# Mutating a nanobody against a Clp protease ATP-binding subunit

The target was the ATP-dependent Clp protease ATP-binding subunit from Gammaproteobacteria, possibly a single domain of it.

Target sequence: MKTVLIIKGLRQKYEAHHDVRYTNKAIQAAVDLSVKYITDRHLPDKAIDVIDEAGAKTRLIAPSKRKKTINVSDIESVVAKIARIPEKNGF

Starting nanobody, numbered sequentially like the target: QVQLQESGGGLVQAGGSLRLSCAASGSISTALFTGWYRQAPGKLRELVAAILDTGRTLYADSVKGRFTISRDNAKNTVYLQMNSLKAEDTAVYYCNALYFLRGTFTWYWGQGTQVTVSS

Predicted starting complex, target first:
């Protein structure tokens, strides 16, 4: 079963809630990186939670500077935080 | 808060059928995602079937053509119809659901029901 298909089915709900758009590459990265680096959780939950967190982080930015598109680098930042990997060593 | 309860597990001969139920204390029609998972001893939990709020269904390759997920909104219940059961289907089966409530996406889990397939 492909977690990407599950996320695509939920995508519009998360986009509407967080007022963002996710690139297809960001969605694939959420699956791939959560599999590789988030070992204390399971699919599909962990990849969906990464998507949620990435969208939620935009609300911490002033509205005038808030980006509307979540890309692979945003996903990498979230996964690094969850997996407790120092961001300077990143992905 | 939503509570989920699985039922319908039991002992069945290979080739037989079983229907599992996942009853929700809240409206199941508002669940964004409901999934059936299984975990055999010594193995990782795996998703076997899912149904989205749109009604779209998804299946693991190992169960396609044998298992069917469905939803009855009037009964607040999601079902897993399991046909042509095999010994490798023996596991504890769990349901979960994803809700968007009060600005938050929240996962709820049932406690599991045992399915045992004898040869």
């Amino acid at each position: 079963m492909k977690t990407v298909l599950i996320i695509k089915g939920l995508r519009q709900k998360y986009e509407a809630h967080h007022d963002v758009r996710y690139t297809n590459k960001a969605i694939q990265a959420a699956v791939d990186l959560s599999v590789k680096y988030i070992t204390d959780r399971h699919l599909p939950d962990k990849a969906i939670d990464v998507i949620d967190e990435a969208g939620a982080k935009t609300r911490l930015i002033a509205p005038s500077k808030r980006k509307k598109t979540i890309n692979v680098s945003d996903i990498e930042s979230v996964v690094a935080k969850i997996a407790r990997i120092p961001e300077k060593n990143g992905f | 808060q939503v509570q989920l309860q699985e039922s319908g597990g039991g002992l069945v001969q290979a080739g037989g059928s079983l229907r599992l139920s996942c009853a929700a204390s809240g409206s199941i029609s508002t669940a964004l995602f409901t999934g059936w998972y299984r975990q055999a001893p010594g193995k990782l939990r795996e998703l076997v079937a899912a149904i989205l709020d749109t009604g779209r269904t998804l299946y693991a390759d190992s169960v396609k053509g044998r298992f069917t997920i469905s939803r009855d909104n009037a009964k607040n219940t999601v079902y897993l119809q399991m046909n042509s059961l095999k010994a490798e289907d023996t596991a504890v089966y769990y349901c979960n659901a994803l809700y968007f409530l009060r600005g938050t996406f929240t996962w709820y889990w049932g406690q599991g029901t045992q399915v045992t397939v004898s040869s």

Every structure and binding outcome described here was computed rather than measured.

## Trial 1: F105I

The binder's F105, in CDR3, lay against target K13, Y14 and H17. The predicted call for F105I was that binding fell sharply relative to the starting design, which remained the incumbent (the best so far). The variant could not be placed reliably. A smaller, branched side chain probably could not replace the flat ring against this helix.

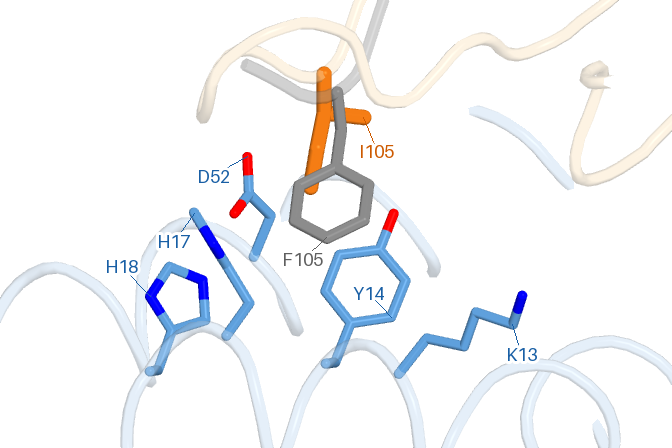
F105I beside target K13, Y14, H17, H18 and D52, with the old side chain gray, the new one orange and target residues blue. These views use one predicted model apiece and draw its polar contacts as dashes; the description keeps to bonds found in a majority of the models.

## Trial 2: Y59G

Y59, in the binder's CDR2, only grazed target M1. In predicted binding, Y59G was neither a gain nor a loss, and the incumbent stayed. Glycine made no lasting contact, suggesting that the ring had contributed little.

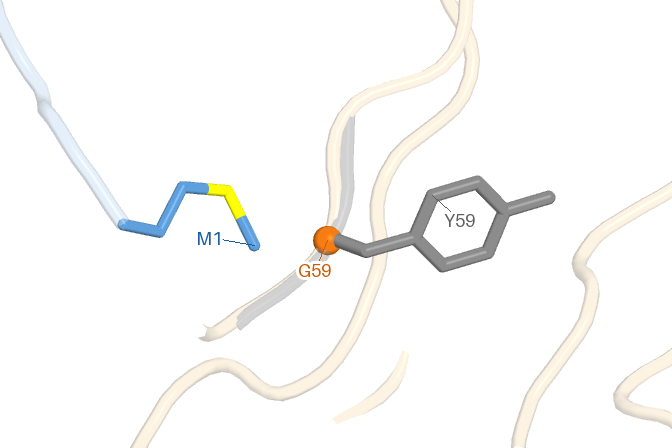
Y59G near target M1.

## Trial 3: L98P + F100N

In CDR3, L98 brushed target L10, Y14 and I48, while F100 rested on target H17. Checked computationally, L98P + F100N looked like a severe downgrade and was discarded. No dependable binding arrangement emerged. Proline may have distorted the backbone, or asparagine may have removed useful nonpolar surface.

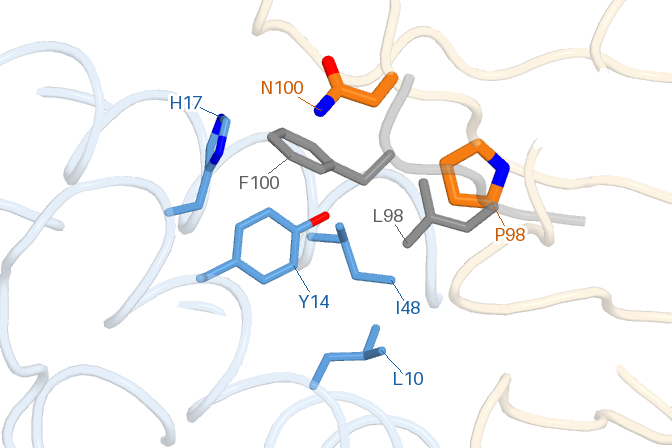
L98P + F100N with target L10, Y14, H17 and I48.

## Trial 4: Y59M

Y59M replaced the binder tyrosine at the fringe of target M1. The target was predicted to find this variant an essentially unchanged partner, so the incumbent stood. M59 made a backbone hydrogen bond to target K2, apparently worth little at this tolerant edge.

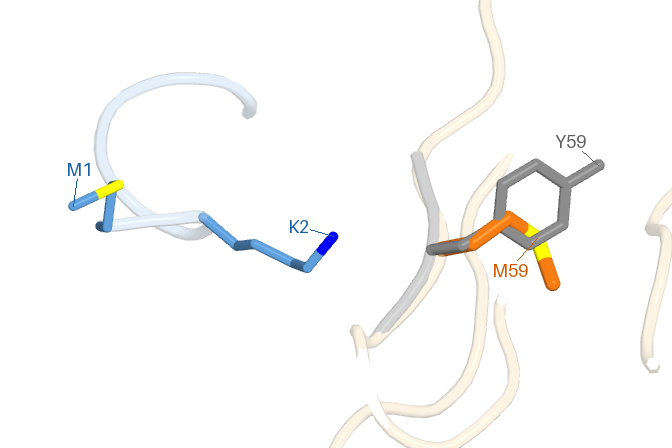
Y59M near target M1 and K2.

## Trial 5: L98K + G103L

L98 sat lightly against target L10, Y14 and I48, and CDR3's G103 made a backbone hydrogen bond to target H17. For predicted binding, L98K + G103L was very harmful and was dropped. The complex became uncertain. A charge among nonpolar neighbors could have been responsible, as could losing glycine's backbone freedom.

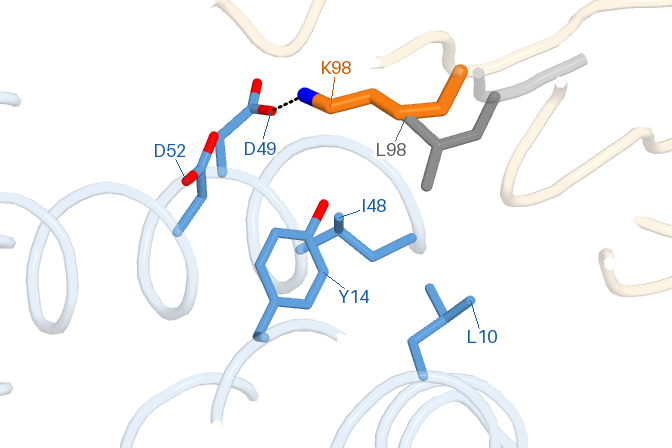
L98K with target L10, Y14, I48, D49 and D52.

## Trial 6: L98Y

L98Y alone changed the binder leucine bordering target L10, Y14 and I48. The calculations indicated that it strongly disfavored complex formation, and the incumbent held. No trustworthy placement was found. Despite its light contacts, leucine seemed to occupy a space ill suited to a large, polar-tipped ring.

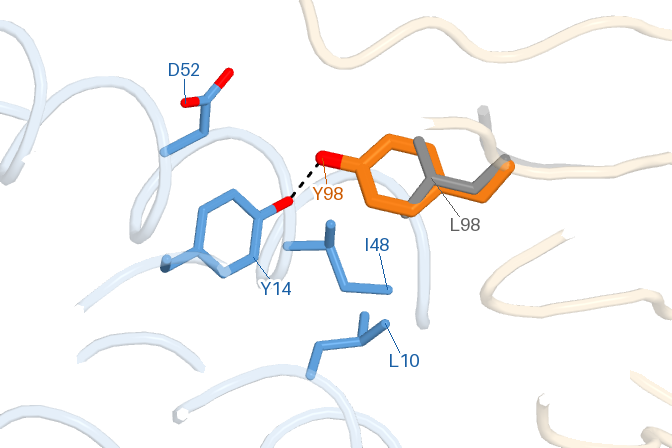
L98Y with target L10, Y14, I48 and D52.

## Trial 7: L52T + L98I

CDR2's L52 covered target G9, while L98 skirted target L10, Y14 and I48. The call for L52T + L98I was a steep drop in predicted binding, and both were rejected. The binder's position was unresolved. Both new side chains branch close to the backbone and may have fitted poorly, but neither was tested alone.

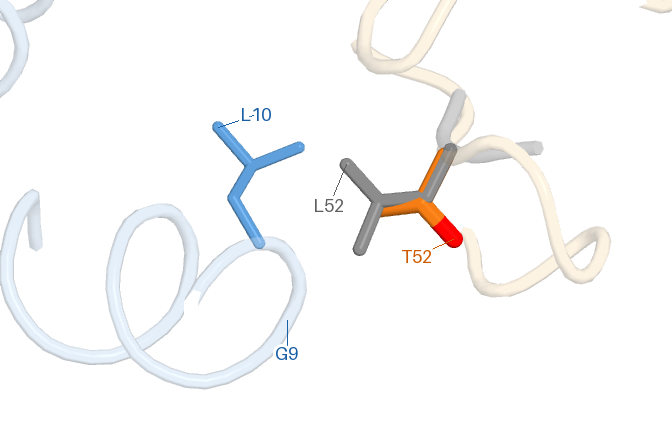
L52T beside target G9 and L10, with the variant overlaid on the earlier design's pose.

## Trial 8: T30G + L58V

CDR1's T30 had no persistent target contact, whereas CDR2's L58 leaned on target M1, L5 and I6. In predicted binding, T30G + L58V improved on the incumbent and replaced it.

G30 remained out of contact, and V58 met target K2. Binder L52 gained target L10, while binder L47 lost target M1. The nanobody may have settled differently, although the contacts did not reveal which mutation helped.

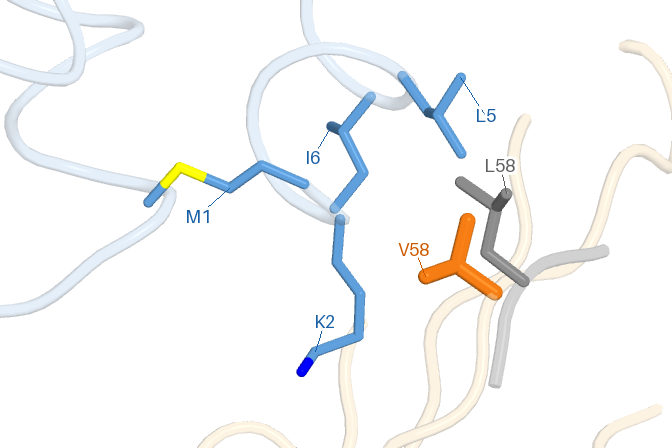
L58V with target M1, K2, L5 and I6.

## Trial 9: F100L

The binder's F100 ring rested against target H17. In the model, F100L looked like a binding upgrade, and it joined T30G + L58V in the incumbent.

L100 scarcely reached H17, but binder V58 picked up target I6 and binder F105 picked up target D52. Trimming one side chain may have let others seat better.

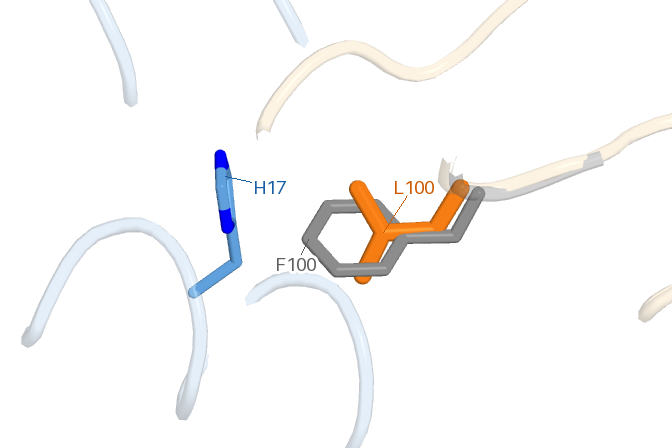
F100L beside target H17.

## Trial 10: L32Y + F105I

CDR1's L32 touched target K13, and F105 now lay against target Y14, H17 and D52. With L32Y + F105I, the target was predicted to find a much looser partner, so neither was kept.

Y32 retained K13, but I105 missed D52, and binder L52 lost target L10. F105I was the likelier cause, given trial 1, leaving the effect of L32Y unknown.

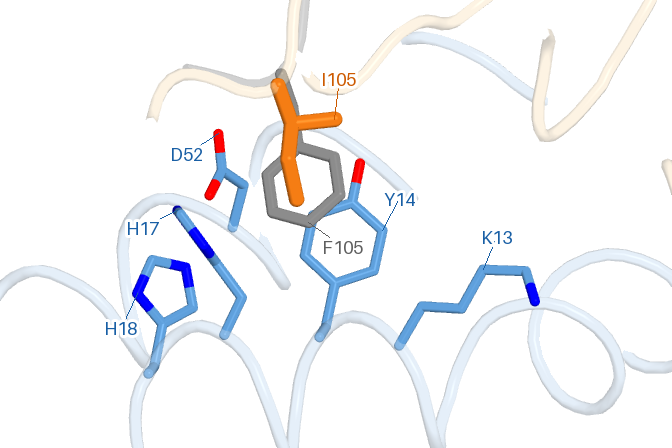
F105I with target K13, Y14, H17, H18 and D52.

## Trial 11: R56Y

CDR2's R56 made glancing contact with target L5 and G9. For predicted binding, R56Y was inconsequential and was not adopted. Y56 settled onto L5, but this added packing apparently offered no net advantage.

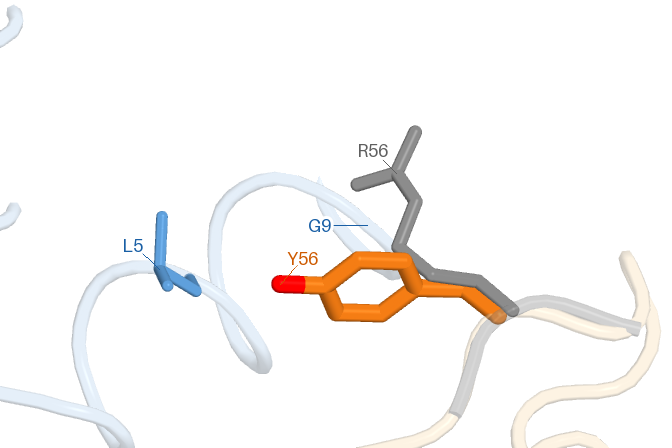
R56Y near target L5 and G9.

## Trial 12: F105M

F105M put a flexible chain in place of the binder ring spanning target Y14, H17 and D52. The calculations indicated that it greatly disfavored the complex, and F105 stayed.

M105 kept Y14 and H17 but not D52, while binder F33 and L47 both lost target P44. The rigid ring may have helped position the whole nanobody.

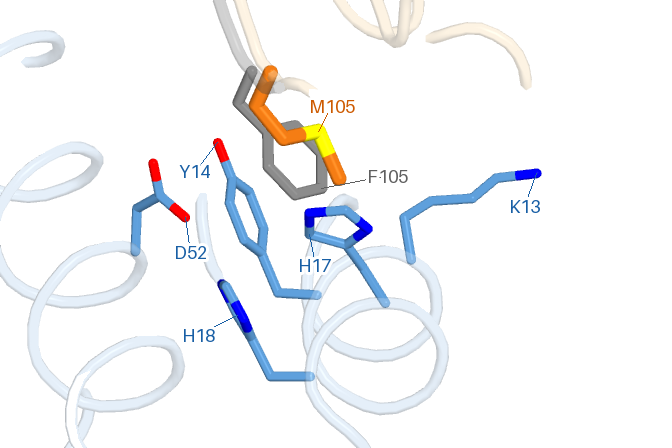
F105M with target K13, Y14, H17, H18 and D52.

## Trial 13: L52Y + R56K

The binder's L52 covered target G9 and L10, and R56 brushed target L5 and G9. The predicted call for L52Y + R56K was far weaker binding, leaving the incumbent in place.

Y52 kept leucine's contacts and hydrogen-bonded to the backbone of target I6, while K56 lost touch. Binder L47 and L98 gained target I6 and L10, respectively. However, binder F33 and L47 left target P44, and binder Y37 lost a hydrogen bond to target D45. The bulky tyrosine may have tilted the nanobody, though R56K could also have contributed.

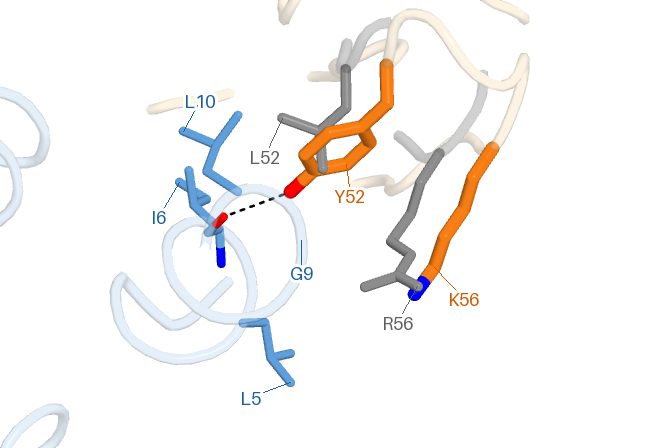
L52Y + R56K with target L5, I6, G9 and L10.

## Trial 14: F105L

F105L substituted leucine for the binder ring on target Y14, H17 and D52. In predicted binding, it was a large step backward and was set aside. The model gave no reliable arrangement. As with isoleucine and methionine, hydrophobicity alone seemed insufficient here.

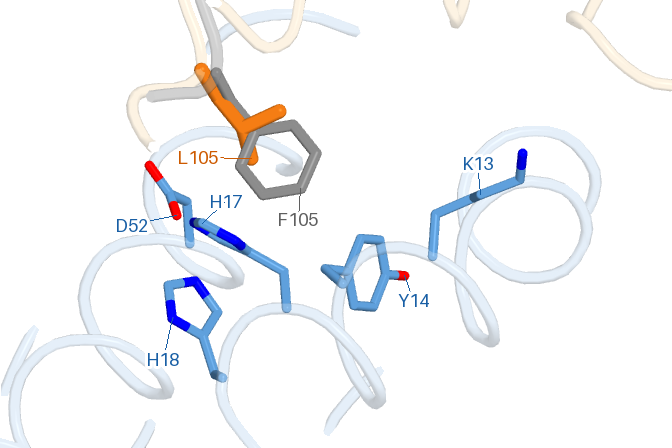
F105L with target K13, Y14, H17, H18 and D52.

## Trial 15: V58F

The binder's V58 contacted target K2 and I6. Checked by computation, V58F looked like an upgrade and became the incumbent. F58 lay against target L5 and I6, exchanging a lysine neighbor for a leucine. Its broad ring probably covered this nonpolar helical patch better than valine had.

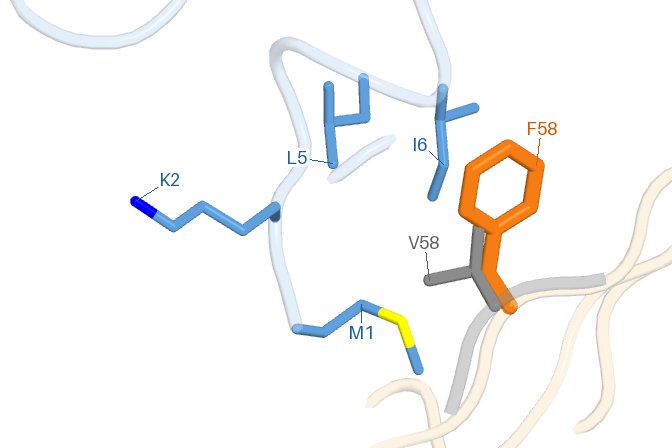
V58F with target M1, K2, L5 and I6.

## Trial 16: W107S

CDR3's W107 rested on target D45 and I48 and hydrogen-bonded to target D49. W107S was predicted to give the target a far looser partner and was rejected.

S107 hydrogen-bonded to D45, but binder Y37 and N96 lost their bonds to that residue. Binder L47 moved from target P44 to K2 and I6, and binder L32 gained target L10. Serine apparently could not replace an indole that supplied both bulk and a hydrogen-bond donor.

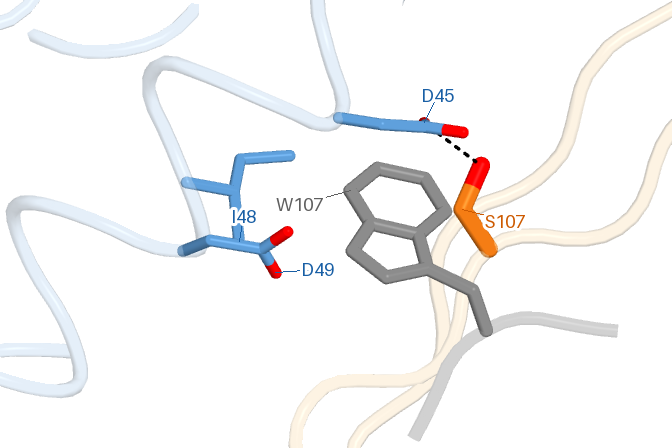
W107S with target D45, I48 and D49.

## Trial 17: F58L + F105I

The binder's F58 covered target L5 and I6, and F105 spanned target Y14, H17 and D52. For predicted binding, F58L + F105I was very harmful, and the incumbent remained.

L58 kept both neighbors, whereas I105 again missed D52. Binder N96 lost its hydrogen bond to target D45, and binder L98 lost target Y14. Earlier trials pointed to F105I, although removing the ring at 58 may have added to the cost.

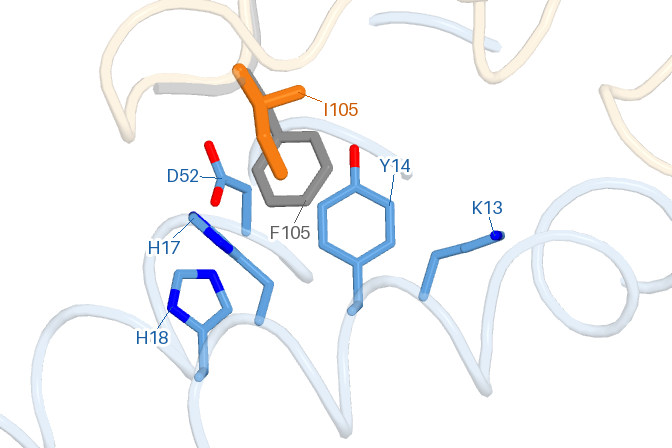
F105I with target K13, Y14, H17, H18 and D52.

## The final design

The best design, from trial 15, carried T30G + L58F + F100L relative to the start. It was predicted to bind far better than the starting nanobody, with a confidently modelled interface.

Final sequence: QVQLQESGGGLVQAGGSLRLSCAASGSISGALFTGWYRQAPGKLRELVAAILDTGRTFYADSVKGRFTISRDNAKNTVYLQMNSLKAEDTAVYYCNALYLLRGTFTWYWGQGTQVTVSS

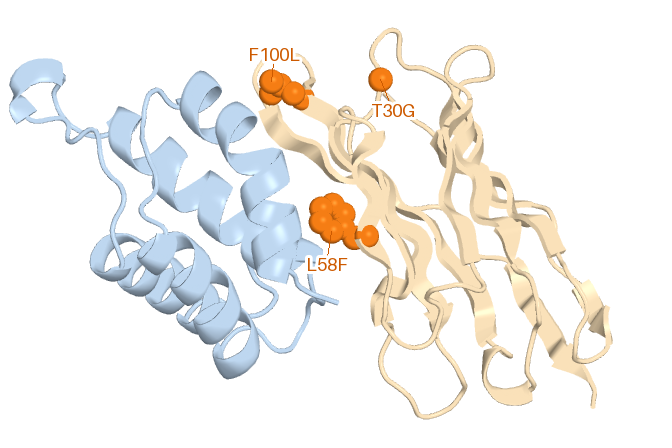
The final complex, with the target pale blue, the binder pale orange and side chains differing from the start as orange spheres.

## What this target wants from a binder

The predictions favored large aromatic side chains at three binder positions: F58 on target L5 and I6, F105 on target Y14, H17 and D52, and W107 on target D45 and I48, with a hydrogen bond to D49. They disfavored aliphatic replacements at 105 and serine at 107.

Larger was not always better. Leucine was preferred to phenylalanine at binder position 100 and to tyrosine at 98, beside target Y14. Every variant that replaced L98, or L52 over target G9 and L10, fared much worse, although most carried a second mutation. Binder positions 56 and 59 tolerated single changes without benefit.

The favored models also held binder F33, Y37 and L47 against target P44, and hydrogen bonds from binder Y37 and N96 to target D45. Binder D53 formed a salt bridge with target K13, and binder G103 a backbone hydrogen bond to target H17. These binder residues were never mutated alone, but the predictions favored preserving their arrangement: new contacts did not compensate when those around target P44 and D45 were lost.